User: The target is methionine synthase from Clostridium.

Target sequence: MDIKISKKEVLRYLGYRNQILSHDMENLIDITIDEAYKLVKPRYVYRYFEILSKDINYLELKDTNVYMKGKDISVHLNGSKECYLMAVTLGVEIDKKIRYYEHSSLTKAMILDACATTAVESACDIVCSIIKNDLKKVGLTITRRYSPGYGDFDINIQREILNLVDAEKLIGLTITRNNILIPRKSVTAVVGVIDEKLDYKTFEKCKSCPNYSKCAYRKESDRCGS

Starting nanobody, numbered sequentially along the chain: QVQLQESGGGLVQPGGSLRLSCAASGLTFSGYDLSWYRQAPGKERELVATTSGPYGKTQYADSVKGRFTISRDNAKNTVSLQMNSLKPEDTAVYYCNLLDRYTSDKENYWGQGTQVTVSS

In silico complex, binder last:
Amino acid sequence: MDIKISKKEVLRYLGYRNQILSHDMENLIDITIDEAYKLVKPRYVYRYFEILSKDINYLELKDTNVYMKGKDISVHLNGSKECYLMAVTLGVEIDKKIRYYEHSSLTKAMILDACATTAVESACDIVCSIIKNDLKKVGLTITRRYSPGYGDFDINIQREILNLVDAEKLIGLTITRNNILIPRKSVTAVVGVIDEKLDYKTFEKCKSCPNYSKCAYRKESDRCGS
Amino acid sequence: QVQLQESGGGLVQPGGSLRLSCAASGLTFSGYDLSWYRQAPGKERELVATTSGPYGKTQYADSVKGRFTISRDNAKNTVSLQMNSLKPEDTAVYYCNLLDRYTSDKENYWGQGTQVTVSS
């Protein structure tokens, strides 16, 4: 899996917006990106599910007794009869190194954390591209991914997603009693399956957002909520 | 824990038909790639037919196109190979294969094989 740790994205997660960086900061960021590439072990799993029933406040996954609760996820998947659940992790080594730097160099801990966030999002983009490319062959595509804990999507569904995709066995990804992912630099998400003709509106979603002009999270991929 | 069990092999005359079946336990078939492979004596194992999940795209080896049909029944967790107009060249051990391409490790699962013999 060939993830990309974009320096532009690392700077965005650190809160830089075209500021001039000192030579020392530039070098530290570059070195830390190289270190992040050596530490990450990206692993993923995703599984197909049929959506049995829909309501304004939830969706039911067929043959699972699992309900995805929230109005936002129900709206997001309104055009979908099927979905994929996905889980992605970078492994434990990058988590350990971030924690080490928290005690020795807070600046390097912050930079490595931003690198890890960029890396896990790049891994998620790759997984979504794999799904999208397969679906294109049959005239279908996917929605943007949507993670538990964003909007009113119940964070408690995260445990059910991990169980349904067998994430602990397949990729070593689990969860604490307090809904904290282990390893921490990991993502769970849902993508809906839609007709390819409906995908043309993806760019317009970002433009119609009331926060479009001031959104710090807007980027070239047009993702929201990751 | 995943187990694949083939059935339906046997001896048949040239021009005859057989239907192979493969049942899975320990997982649900939907979303997985299912294939039939064969290995003739003294030859390499070769792909015969594939059906991709969940939307059922099929591919066939050129040597079997028009004669063989792969199908899947996700509710019964079975994949079948209908073999028509059999030729002596189709004599081989036929293997069921499940590819879990939905994980980063892309694990393969194989059945034990079933013998098909086409003899006049």
């Amino acid at each position: 899996m060939d993830i990309k740790i974009s320096k532009k994205e690392v700077l965005r997660y650190l809160g830089y917006r075209n500021q001039i960086l000192s030579h020392d900061m530039e070098n530290l960021i570059d070195i830390t990106i190289d270190e992040a590439y050596k530490l990450v072990k990206p692993r993923y799993v995703y599984r197909y599910f049929e959506i049995l029933s829909k309501d304004i406040n939830y969706l039911e996954l067929k043959d699972t007794n699992v309900y995805m609760k929230g109005k936002d996820i129900s709206v997001h998947l309104n055009g979908s009869k099927e979905c994929y659940l996905m889980a992605v992790t970078l492994g434990v080594e990058i988590d350990k190194k971030i924690r080490y730097y928290e005690h020795s160099s807070l600046t390097k801990a912050m930079i490595l954390d931003a690198c890890a966030t960029t890396a896990v999002e790049s891994a998620c983009d790759i997984v979504c591209s794999i799904i999208k490319n397969d679906l294109k062959k049959v005239g279908l595509t996917i929605t943007r991914r949507y993670s538990p804990g964003y909007g009113d999507f119940d964070i408690n569904i995260q445990r059910e997603i991990l169980n349904l995709v067998d994430a602990e066995k397949l990729i070593g990804l689990t969860i604490t009693r307090n809904n904290i992912l282990i390893p921490r630099k990991s993502v769970t998400a849902v993508v809906g399956v839609i007709d390819e003709k409906l995908d043309y509106k993806t760019f317009e979603k970002c433009k119609s957002c009331p926060n479009y002009s001031k959104c710090a999270y807007r980027k070239e991929s047009d993702r929201c909520g990751s | 824990q995943v187990q694949l069990q083939e059935s339906g092999g046997g001896l048949v005359q040239p021009g005859g038909s057989l239907r192979l079946s493969c049942a899975a336990s320990g997982l649900t078939f939907s979303g997985y790639d299912l294939s039939w492979y064969r290995q003739a004596p003294g030859k390499e194992r070769e792909l015969v037919a594939t059906t991709s999940g969940p939307y059922g795209k099929t591919q066939y080896a050129d040597s079997v196109k028009g004669r063989f049909t792969i199908s899947r029944d996700n509710a019964k967790n079975t994949v079948s190979l209908q073999m028509n107009s059999l030729k002596p060249e189709d004599t081989a051990v036929y293997y069921c294969n499940l590819l879990d391409r939905y994980t980063s490790d892309k694990e393969n699962y194989w059945g034990q094989g079933t013998q098909v013999t086409v003899s006049s």

All structures and binding effects here are computed, not measured. What does Y55R in the nanobody's CDR2 do?

Model: It is predicted to bind worse. Tyr55 lies against the target's Tyr48, Leu135, Val138 and Leu140 and hydrogen-bonds to its Glu82. Arginine may cover this largely hydrophobic patch less well, but the candidate cannot be placed reliably. The starting design remains the current lead.

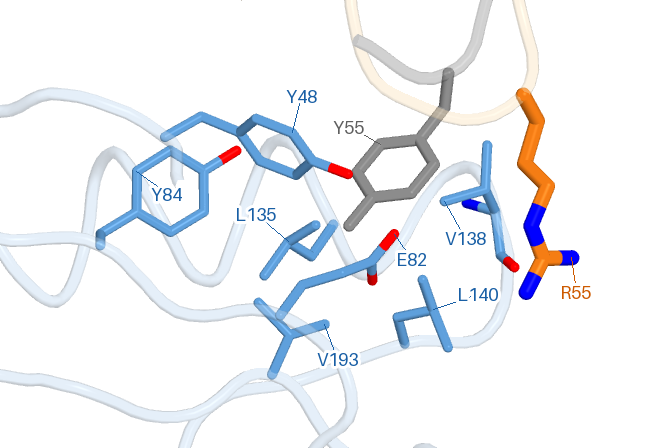
Y55R overlaid on the earlier pose, with the old side chain gray, the new one orange, and target residues including Tyr48 and Glu82 blue. The close-ups each come from a single predicted structure, whose polar contacts are dashed; the text follows the consensus of the predictions, so the two can differ.

User: What about R101I+Y102L in CDR3?

Model: This candidate comes out far behind in the prediction. Arg101 forms a salt bridge with target Asp134, while Tyr102 rests on target Tyr46 and pairs with its backbone. The new contacts are uncertain, but losing either the charge or the ring could matter.

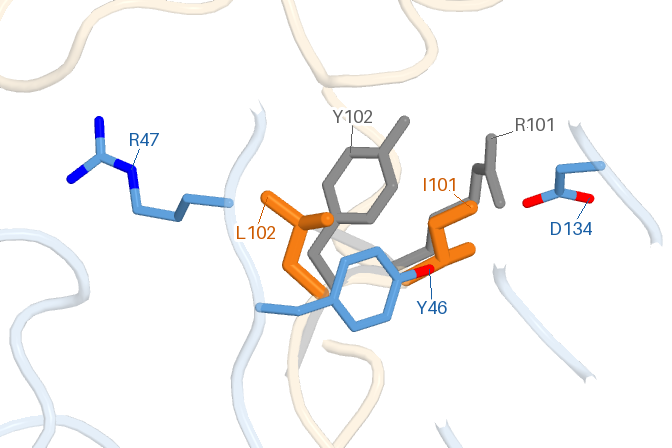
R101I+Y102L beside target Tyr46, Arg47 and Asp134.

User: And T103V+D105E?

Model: It is expected to be a much stronger binder and becomes the current lead. Position 103 still touches target Val45, and 105 keeps its salt bridge to target Arg43. Valine swaps a hydroxyl for a methyl, plausibly suiting its nonpolar neighbour, while glutamate reaches farther. This pair alone cannot separate their contributions.

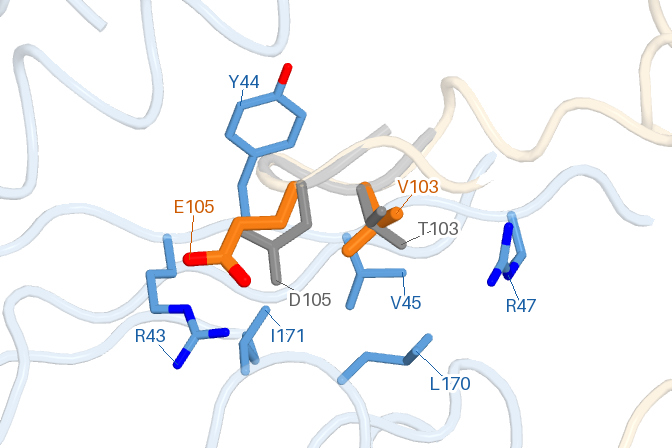
T103V+D105E with target Arg43, Val45 and Leu170.

User: How does S104E+E105M fare?

Model: It is a far poorer predicted binder, with no dependable placement. Ser104 nestles against target Arg43 and Tyr44, hydrogen-bonding to the latter's backbone through both its own backbone and its hydroxyl. Glutamate may not fit there, and methionine cannot replace Glu105's salt bridge.

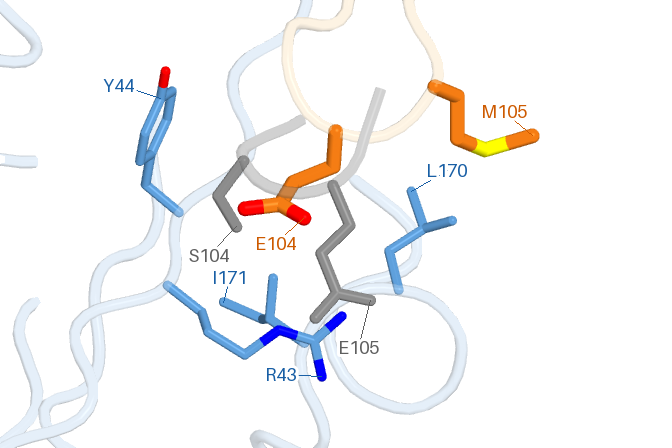
S104E+E105M near target Arg43 and Tyr44.

User: What happens with D100E+R101W?

Model: The prediction puts it far behind. Asp100 and Arg101 pair with the target's oppositely charged Arg47 and Asp134, respectively. A longer acid and a bulky, neutral ring could disturb both bridges, though where they settle is unclear.

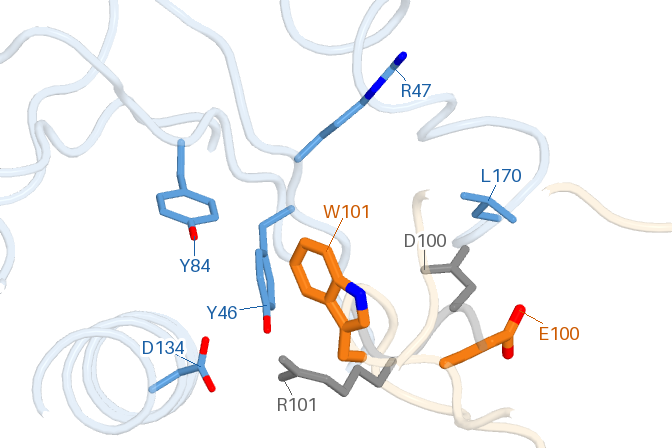
D100E+R101W with target Arg47 and Asp134.

User: What about Y55I+Y102P?

Model: This candidate is predicted to bind much worse. Its geometry is unresolved, but isoleucine cannot make Tyr55's hydrogen bond to target Glu82. Proline lacks an amide hydrogen and constrains the chain, which may spoil backbone pairing with target Tyr46.

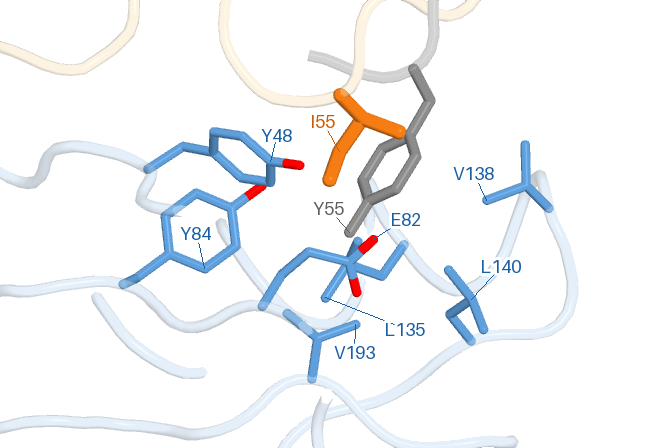
Y55I among target Tyr48, Glu82, Leu135 and Leu140.

User: And E107R, further along CDR3?

Model: It comes out ahead in the prediction and joins the current lead. Glu107 has no consistent partner, whereas Arg107 leans on Leu170 in a target helix. That added packing may outweigh the repulsion expected from the target's nearby Lys169.

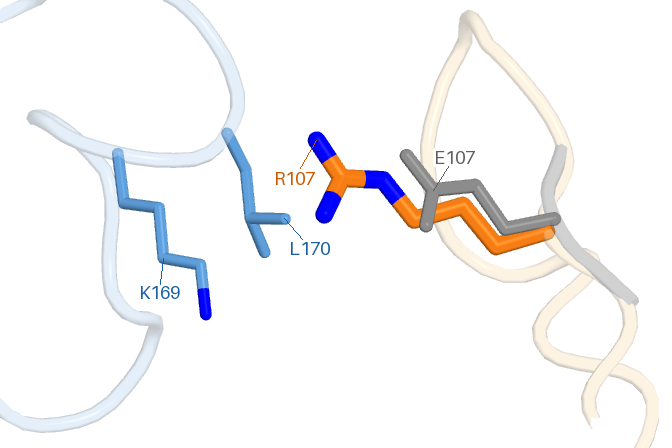
E107R beside target Lys169 and Leu170.

User: What does the reversion E105D do?

Model: Predicted binding is about the same, so Glu105 stays. The shorter aspartate loses the bridge to target Arg43. Elsewhere, Tyr55 loses contact with target Tyr48, and Arg107 is no longer close to target Lys169. The bridge seems dispensable, suggesting that Val103 supplies most of the gain from T103V+D105E.

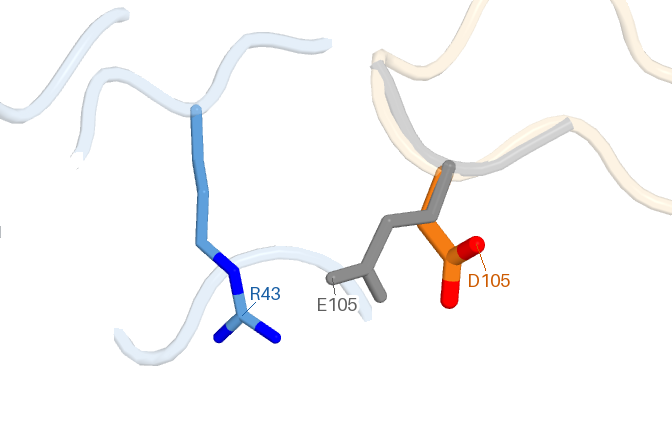
E105D next to target Arg43.

User: How about Y55A?

Model: Expect a much weaker binder. Alanine only grazes target Tyr48, giving up the tyrosine's hydrogen bond and broad packing. This single mutation suggests that the patch, where the target's strands meet a helix, needs a large side chain to cover it.

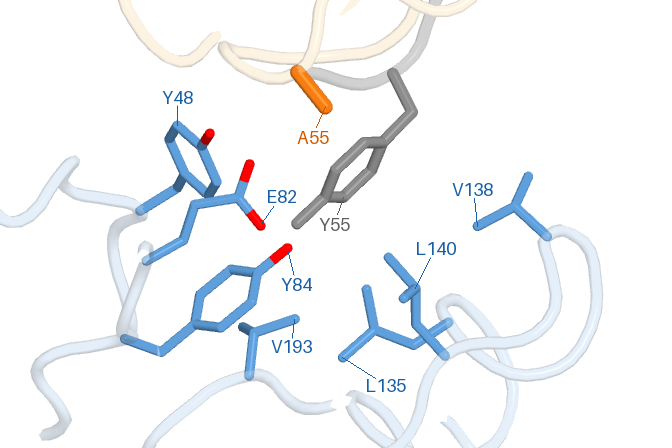
Y55A with target Tyr48, Glu82, Val138 and Leu140.

User: What comes of P54E+V103T?

Model: It falls far behind in the prediction, and its position on the target is uncertain. Pro54 sits against target Tyr48, and Val103 now touches both target Val45 and Leu170. Each mutation brings polarity to a hydrophobic contact, so either could be responsible.

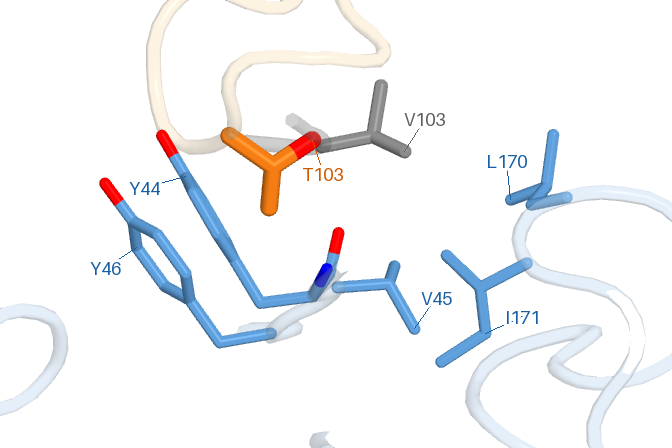
V103T overlaid on the earlier pose, near target Val45 and Leu170.

User: And R101E+Y102Q?

Model: This is a poorer predicted binder. Gln102 preserves the backbone bond and packing with target Tyr46, but Glu101 loses the bridge to target Asp134 and only brushes the target's Tyr44 and Tyr46. Charge reversal is a plausible cause, despite a hydrogen bond gained between binder Tyr32 and target Arg47.

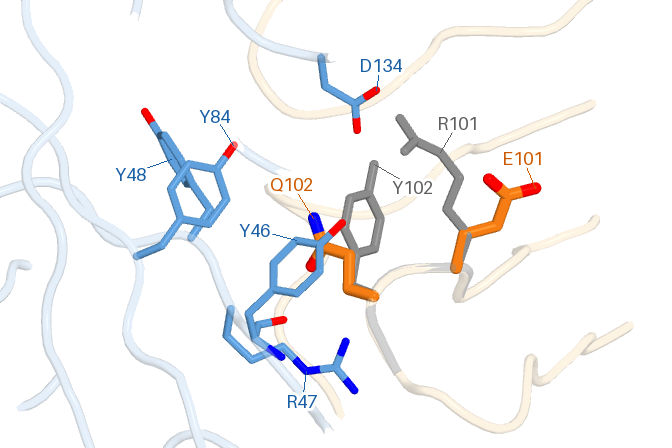
R101E+Y102Q beside target Tyr46 and Asp134.

User: What does V103F+E105D give?

Model: It is predicted to bind far worse, with no trustworthy bound arrangement. Since E105D alone changes little, suspicion falls on phenylalanine, whose ring may be too large for valine's place against target Val45 and Leu170.

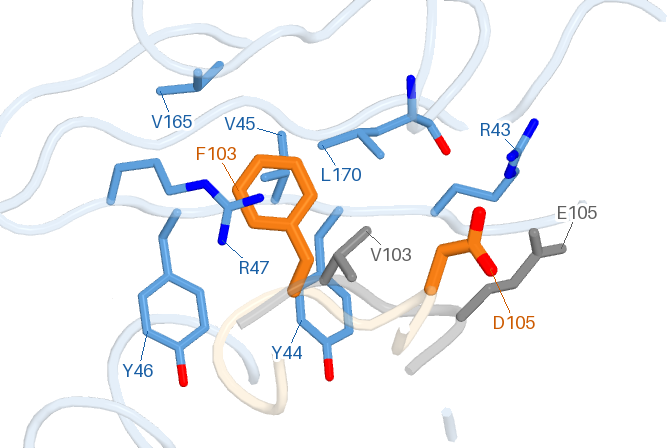
V103F+E105D overlaid on the earlier pose, with target Arg43, Val45 and Leu170.

User: How does D100G compare?

Model: It is expected to be a far weaker binder. Glycine removes the carboxylate that pairs with target Arg47 and may also loosen CDR3. Without a reliable structure, these effects cannot be told apart.

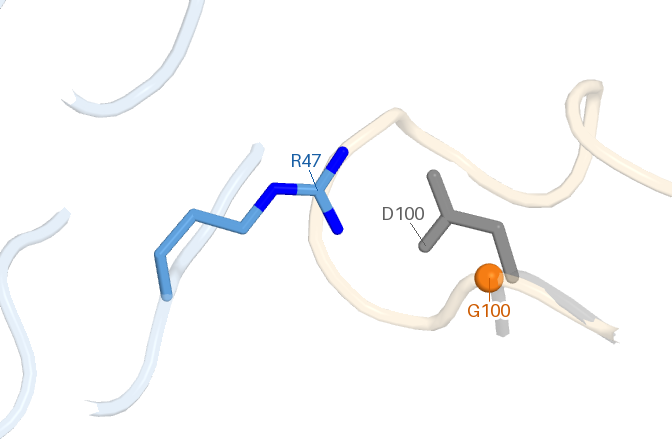
D100G overlaid on the earlier pose, beside target Arg47.

User: What about R101F+Y102L?

Model: This candidate is a much poorer predicted binder. Leu102 retains the backbone bond and packing with target Tyr46, and binder Tyr32 gains a hydrogen bond to target Arg47. Phe101, however, merely skims target Tyr46 and Asp134. The missing salt bridge is again a likely cause, though neither mutation is isolated.

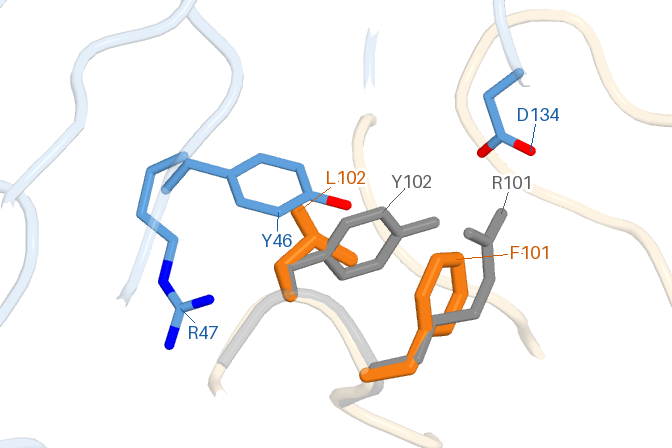
R101F+Y102L near target Tyr46, Arg47 and Asp134.

User: And S104L?

Model: It comes out far behind in the prediction. Leucine lacks the hydroxyl that bonds to the backbone of target Tyr44, and its own contacts are uncertain. Together with S104E+E105M, this suggests that the close approach to the strand needs a small hydrogen-bonding residue.

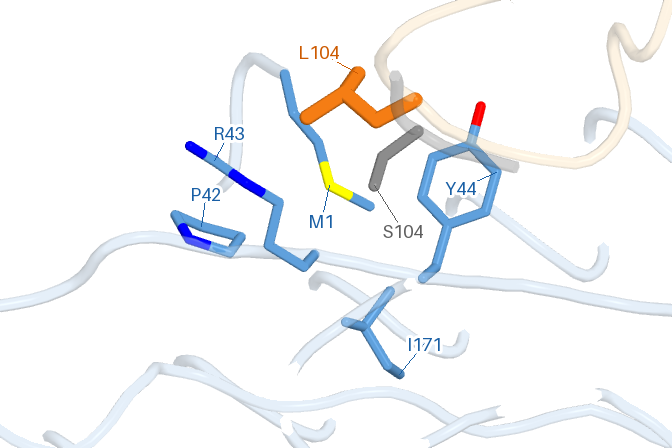
S104L with target Arg43, Tyr44 and Ile171.

User: What happens with P54V+Y55R?

Model: It is predicted to bind better and becomes the current lead. Val54 keeps proline's contact with target Tyr48 and also reaches target Leu135. Arg55 replaces the hydrogen bond to target Glu82 with a salt bridge while still lying against the target's Val138 and Leu140. Binder Tyr32 also gains its hydrogen bond to target Arg47.

Y55R alone comes out behind in the starting design, so valine may supply packing that arginine gives up. That remains an inference, since P54V never appears alone and CDR3 also differs between the two candidates.

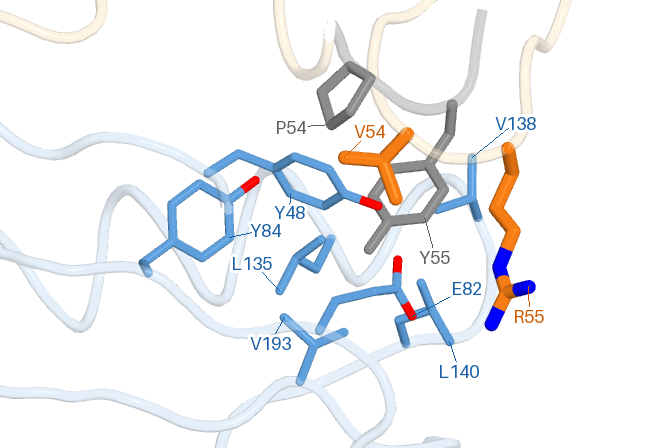
P54V+Y55R among target Tyr48, Glu82, Leu135, Val138 and Leu140.

User: Which design is best overall?

Model: The one carrying P54V+Y55R+T103V+D105E+E107R. It is expected to be a much stronger binder than the start, and its interface is modelled with confidence.

Final sequence: QVQLQESGGGLVQPGGSLRLSCAASGLTFSGYDLSWYRQAPGKERELVATTSGVRGKTQYADSVKGRFTISRDNAKNTVSLQMNSLKPEDTAVYYCNLLDRYVSEKRNYWGQGTQVTVSS

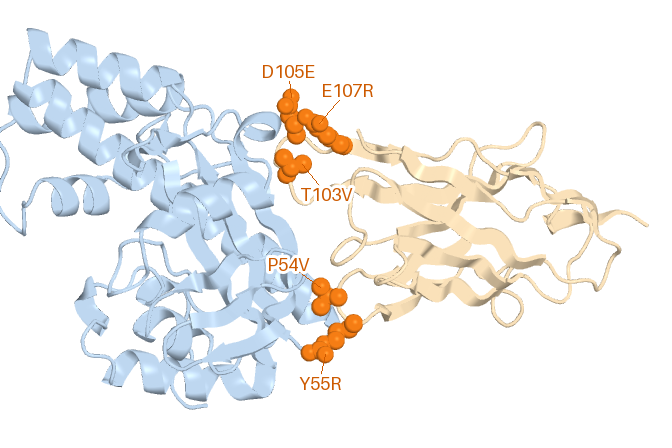
The final complex, with the target pale blue, the binder pale orange and the mutated side chains as orange spheres.

User: What does this target want from a binder?

Model: The predictions favor a CDR3 that runs along the target's strand, with binder residues 102 and 104 bonding to the backbones of target Tyr46 and Tyr44. They favor a compact hydrophobic valine at 103 and a small serine at 104. Tyrosine remains the choice at 102, though leucine and glutamine can keep the backbone bond.

Binder Asp100 and Arg101 match the charges of target Arg47 and Asp134, with Tyr32 in CDR1 also engaging that arginine. Arg107 adds packing on target Leu170, while the salt bridge from 105 appears optional and is absent from the final contacts. In CDR2, the preferred combination is hydrophobic Val54 with long, positive Arg55, which together cover the nonpolar patch and pair with target Glu82.

The predictions argue against stripping the side chains from 55 or 100 and against adding bulk at 103 or 104. Paired mutations also caution, less directly, against an acid at 54, proline at 102 and losing the positive charge at 101.